Tuning a nanobody against a helix-turn-helix protein

The starting design is a nanobody that sits across two helices and the neighbouring loops of an HTH domain-containing protein from Micrococcales. The structures and binding changes described here all come from computation, not from experiment.

Target sequence: MPKGLIEETLTAISGVVRDADSAVSATEVATTLELSRVTVRRYLEHLVKTKQAVKQPRYGTPGRPEYEYRWV

Starting design: QVQLQESGGGLEQAGDSLRLSCAASGLPVISYPSGWFRQAPGKEREFVAYIVGITGSTYYTNSVKGRFTISRDNAKNTVYLQMNSLKPEDTAVYYCARALLARGLLREEGYNYWGQGTQVTVSS

Backbone model:
């Protein structure tokens, strides 16, 4: 378990990404779990670093560009 | 496979209390919003309450606020609805539900998985 991460929170965030029908943004995960987007991004980036998820730009949505995450 | 099962329904007198349970397999409650809905005879299914598993944050429809409490046990993957000060107007089939993402948690269309329902009947 990397420093600064809580196992319970990692379990929750991993579940959302793993069970989603399509790739999810940090905003969608944060809204679902009522956690801050900054917190959620830390966990999502950890999942990418450990090869449990992949990160890709999300296209075709209005507003600011954001990344989406998909479980491997 | 995801399965939700309600239990604890029954016949009560007005003013009594009843606790409903919703046990789930396949979807850990910590990762997902969980809700209770109810459907009285001849009416549409209506929102009662939801809880966010990791934070424990809750929301209630106005008619049950102060009387009903939604809670969860993350280790048992179970959601509860404690119903105090029951009224005949609470008579309905109660359904638990789980949402994959928070996309309208006050509406039944925001939830992806549903239990079979448990009957609660409150007589005056």

Residues are numbered sequentially along each chain, not by an antibody scheme. In the binder's CDR1, I30, S31 and Y32 follow the target helix from E8 to D19, while P33 rests on target T32 in the other helix. In CDR2, V52 and I54 meet target L33, and T55 and S57 meet target E34. In CDR3, L101 touches target V24, A102 lies against target T31 and T32, and R103 forms a salt bridge with target E28.

Each variant adds one mutation to the incumbent, the best design so far.

Would we expect I54L to bind less well than the starting design? Prediction: no, it binds better. Isoleucine in this CDR2 position contacts target E8, A12 and L33. Leucine keeps those and adds T9 and L35, probably because branching farther from the backbone suits this largely nonpolar patch. Binder L27 also gains contact with target D19, and binder T55 a hydrogen bond to target E34. I54L is carried forward.

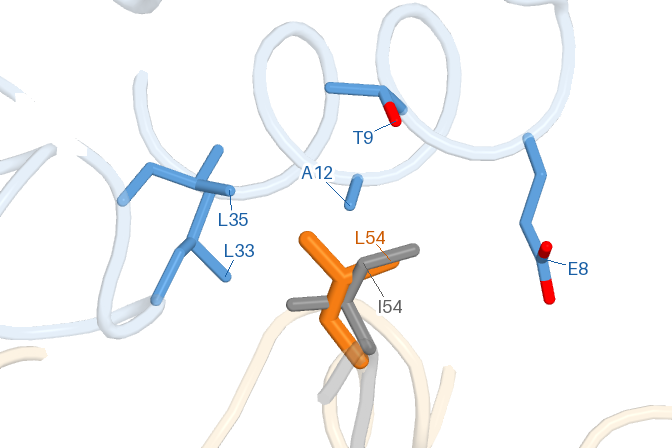
I54L beside target E8, T9, A12, L33 and L35, with the old side chain gray, the new one orange and target residues blue. The close-ups each come from a single predicted structure, whose polar contacts are dashed; the discussion ignores those that don't recur across predictions.

Does V52R cost us anything in binding? Prediction: yes, a great deal. Valine lies against target L33 and E34, and arginine replaces it with something long and charged. The variant has no reliable modelled pose, so its contacts cannot explain the loss.

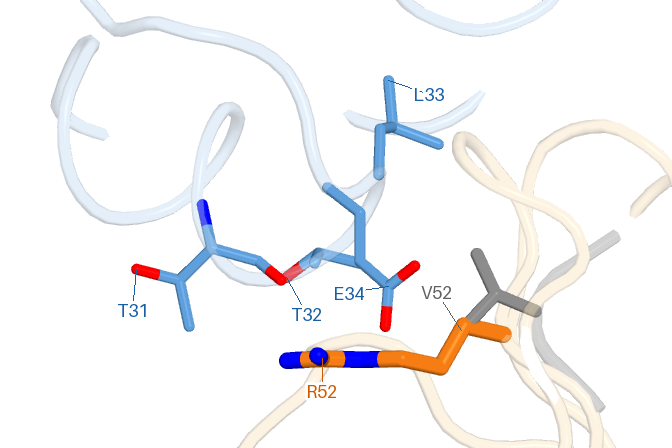
V52R overlaid on the incumbent's pose, near target T31, T32, L33 and E34.

If S57D were built, would it beat the incumbent? Prediction: probably not; it falls far short. Serine hydrogen-bonds to target E34. No dependable pose emerges with aspartate, though repulsion between the two negative charges is a plausible cause.

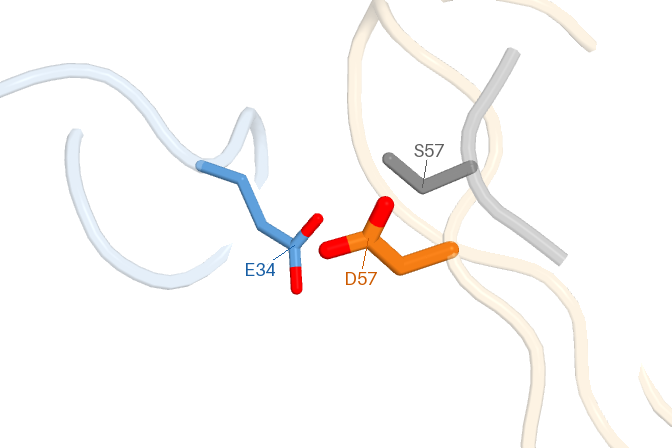
S57D beside target E34.

Does L54V make the complex less stable? Prediction: yes, stability drops. Valine retains target A12 and L33 but loses E8, T9 and L35, suggesting it is too short for the patch. The binder's L27 contact, T55 hydrogen bond and R103 salt bridge also disappear. Leucine stays.

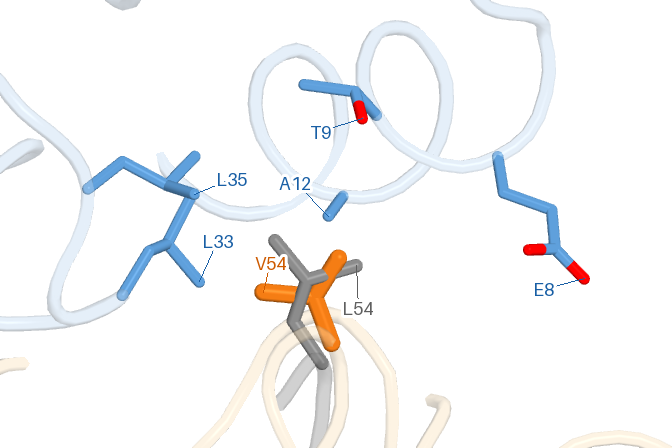
L54V among target E8, T9, A12, L33 and L35.

Should we anticipate weaker binding from P28T? Prediction: no, binding improves. This CDR1 proline only grazes target R18 and D19, threonine makes no consistent contact, and binder L54 loses touch with target T9. The contacts do not explain the gain; removing proline's backbone constraint may help the loop settle. The incumbent now carries I54L/P28T.

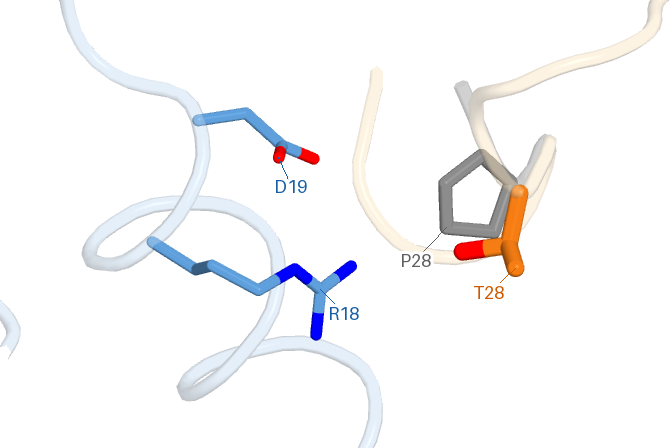
P28T near target R18 and D19.

Is there a binding cost to V52R on this new incumbent? Prediction: yes, a large one. This time there is a pose: arginine forms a salt bridge with target E34 and a hydrogen bond to the backbone of target T31. But it gives up valine's contact with target L33, while binder I30 and S31 both lose target A12. The new polar bonds apparently cannot pay for the disturbed packing.

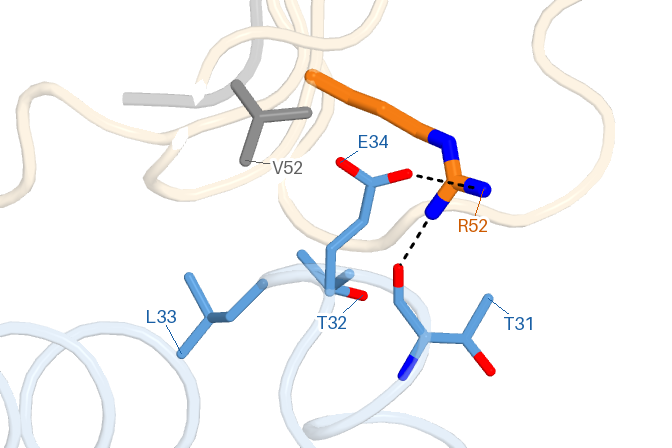
V52R beside target T31, T32, L33 and E34.

Would an S31N variant outdo the incumbent? Prediction: probably not; it binds far less well. Serine nestles against target A12 and G15 and hydrogen-bonds to the A12 backbone. Asparagine merely brushes target A12 and L33, and neighbouring binder I30 loses its hold on the helix. Alanine and glycine let a partner come very close to the backbone, and asparagine is likely too large for that approach.

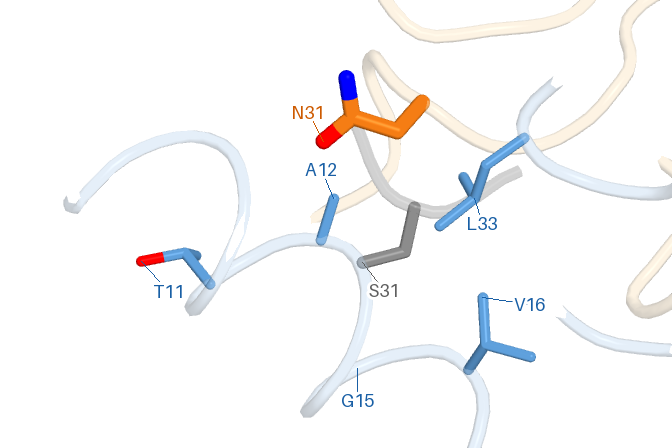
S31N near target T11, A12, G15, V16 and L33.

Does P33W destabilize the association? Prediction: yes, severely. Tryptophan touches target T32, just as proline does, so its bulk reaches nothing new. Binder Y32 loses its hydrogen bond to the backbone of target G15, and binder L27 loses target D19. The big ring, or the missing proline, may shift CDR1.

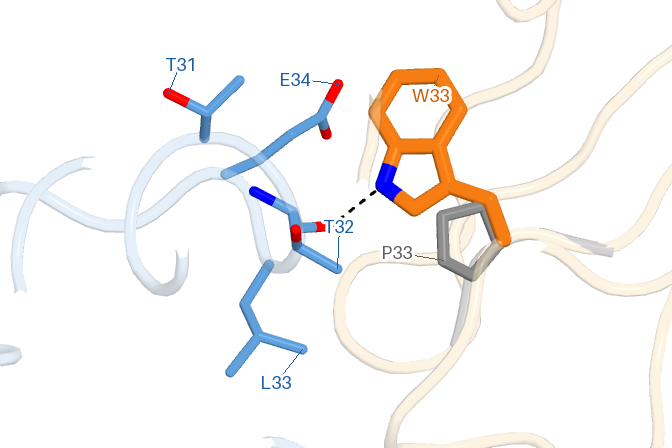
P33W near target T31, T32, L33 and E34.

Would we expect I30T to bind less well than the incumbent? Prediction: yes, much less well. Isoleucine lies on target E8 and A12, whereas threonine hardly reaches target A12 and L33. Binder S31 also loses its packing against target A12 and G15. A smaller, more polar side chain seems unable to keep this stretch of CDR1 seated.

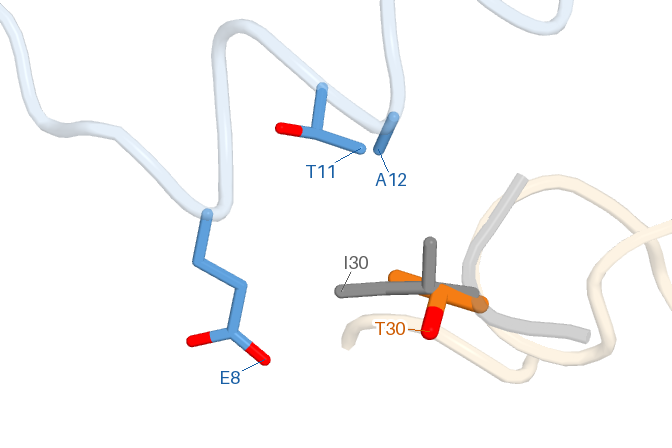
I30T beside target E8, T11 and A12.

Does L27Y cost any binding? Prediction: no, binding holds about level. Both side chains touch target D19. Nearby, binder S31 and Y32 gain contact with target V16, but S31 loses packing on target A12 and Y32 its hydrogen bond to target D19. The changes seem to cancel, and leucine is kept.

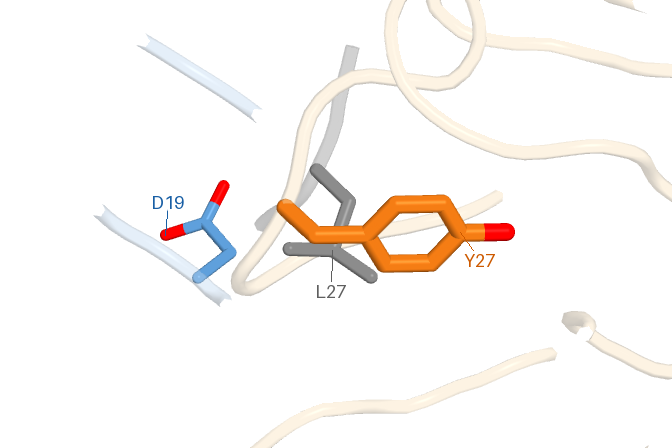
L27Y beside target D19.

If we made L101I, would it beat the incumbent? Prediction: probably not; it falls short. This CDR3 leucine rests on target V24, while isoleucine only skims target V16, V24, E28 and T32. The two are equal in size, so the branch position is the likely problem.

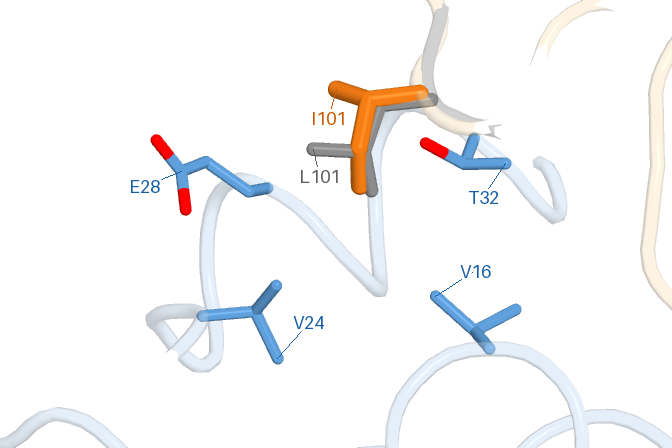
L101I near target V16, V24, E28 and T32.

Does A102V make the complex less stable? Prediction: yes, it does. Valine preserves alanine's contacts with target T31 and T32, including the backbone hydrogen bond to T32. Next door, however, binder R103 loses its salt bridge with target E28, so the extra bulk may nudge CDR3 out of position.

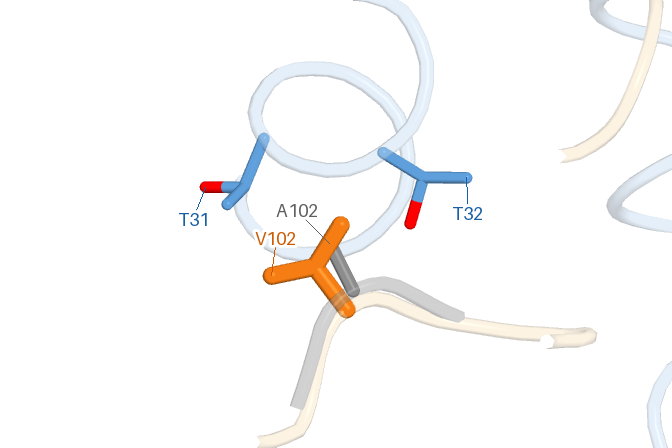
A102V against target T31 and T32.

Should we anticipate weaker binding from S57Y? Prediction: yes, it is weaker. Tyrosine leans on target E34 without making serine's hydrogen bond. Binder T55 loses its own bond to that glutamate, and binder R103 its salt bridge. Taken with S57D, this suggests the position needs a small, neutral hydrogen-bond donor.

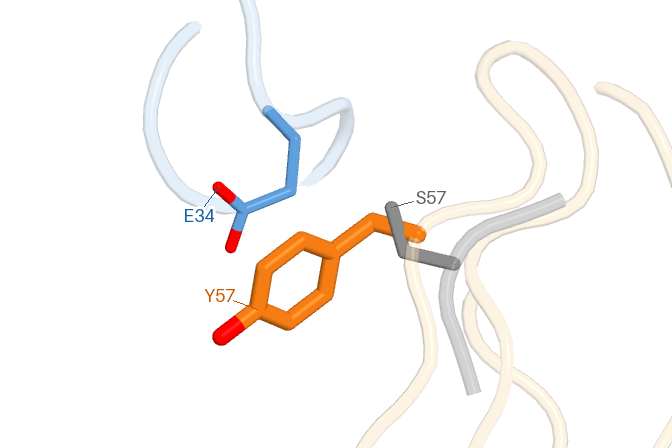
S57Y beside target E34.

Do we lose any binding with Y32F? Prediction: no, we gain some. Tyrosine hydrogen-bonds to target D19 and the backbone of target G15. Phenylalanine drops those bonds and lies against target G15, V16 and D19, while binder L100 gains target D21 and binder L101 gains target E28. Hydrogen bonds must offset the cost of stripping water from polar groups, so closer nonpolar packing may be the better bargain here. The incumbent becomes I54L/P28T/Y32F.

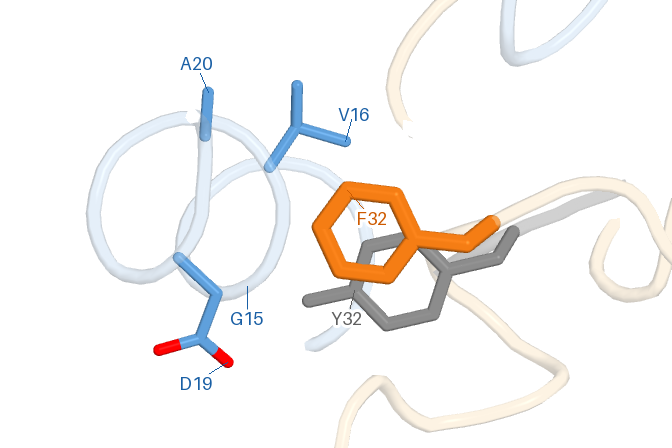
Y32F beside target G15, V16, D19 and A20.

Would an I30Y variant bind better than the incumbent? Prediction: probably not; it falls far behind. Tyrosine keeps isoleucine's contacts with target E8 and A12, adds T11, and hydrogen-bonds to E8 and its backbone. Only binder S31's packing on target A12 is lost, so the contacts hardly explain so large a drop. As with I30T, the change may unsettle the neighbouring serine.

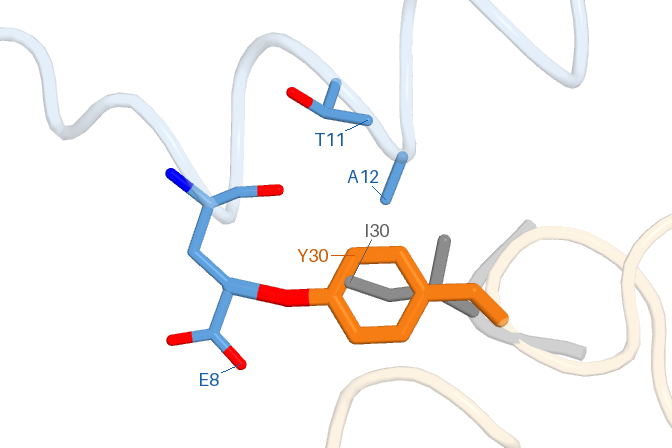
I30Y beside target E8, T11 and A12.

Does V52I destabilize the association? Prediction: no, stability is about the same. Isoleucine touches target L33 and E34 just as valine does. There seems to be room for one more carbon but no reward for it, so valine stays.

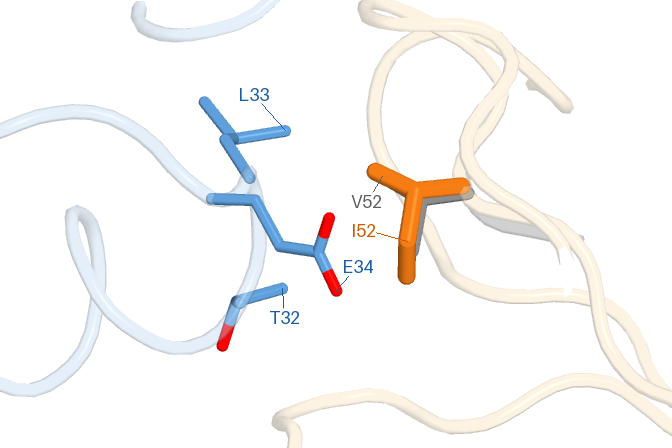
V52I near target T32, L33 and E34.

Would we expect V52K to bind less well than the incumbent? Prediction: yes, far less well. Like arginine, lysine forms a salt bridge with target E34 but abandons valine's contact with target L33. Binder S31 and L54 lose packing on target A12, and binder T55 its hydrogen bond to target E34. The position appears to need a compact nonpolar side chain, despite the nearby charge.

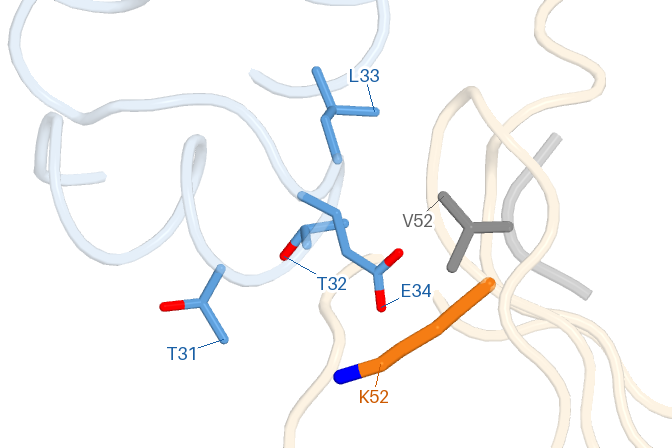
V52K beside target T31, T32, L33 and E34.

The best design overall is I54L/P28T/Y32F. It is predicted to bind far better than the start, and its interface is modelled with confidence.

Final design: QVQLQESGGGLEQAGDSLRLSCAASGLTVISFPSGWFRQAPGKEREFVAYIVGLTGSTYYTNSVKGRFTISRDNAKNTVYLQMNSLKPEDTAVYYCARALLARGLLREEGYNYWGQGTQVTVSS

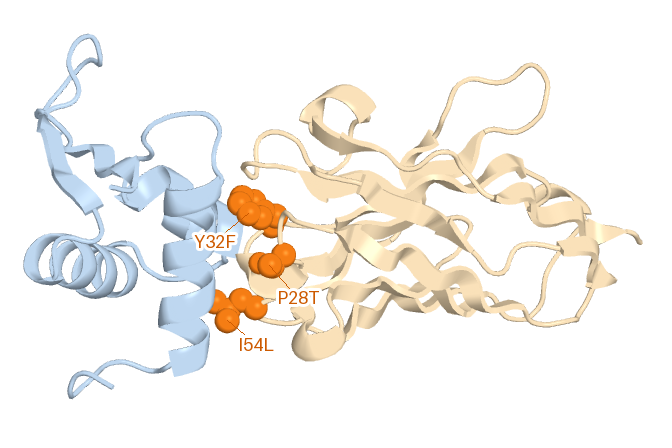
The final complex, with the target pale blue, the binder pale orange and the side chains that differ from the start as orange spheres.

The predictions favor a binder that fits this target closely with modest, mostly nonpolar side chains. Along the target helix from E8 to D19, they favor isoleucine at binder position 30, a small serine at 31 against the backbone, and phenylalanine at 32. Threonine is preferred to proline at 28, while proline is preferred to tryptophan at 33. Around target L33, the preference is for leucine at binder position 54 and valine or isoleucine at 52. Target E34 is best met by the small hydroxyl side chains of binder T55 and S57. In CDR3, leucine at 101 and alanine at 102 are favored, with R103 paired to target E28.

The changes to avoid, by these predictions, are a positive charge at binder position 52, an acid or a large ring at 57, added bulk at 31, 33 or 102, and a smaller or larger polar residue at 30. A new salt bridge or hydrogen bond is not expected to help if it displaces the packing around target A12 and L33.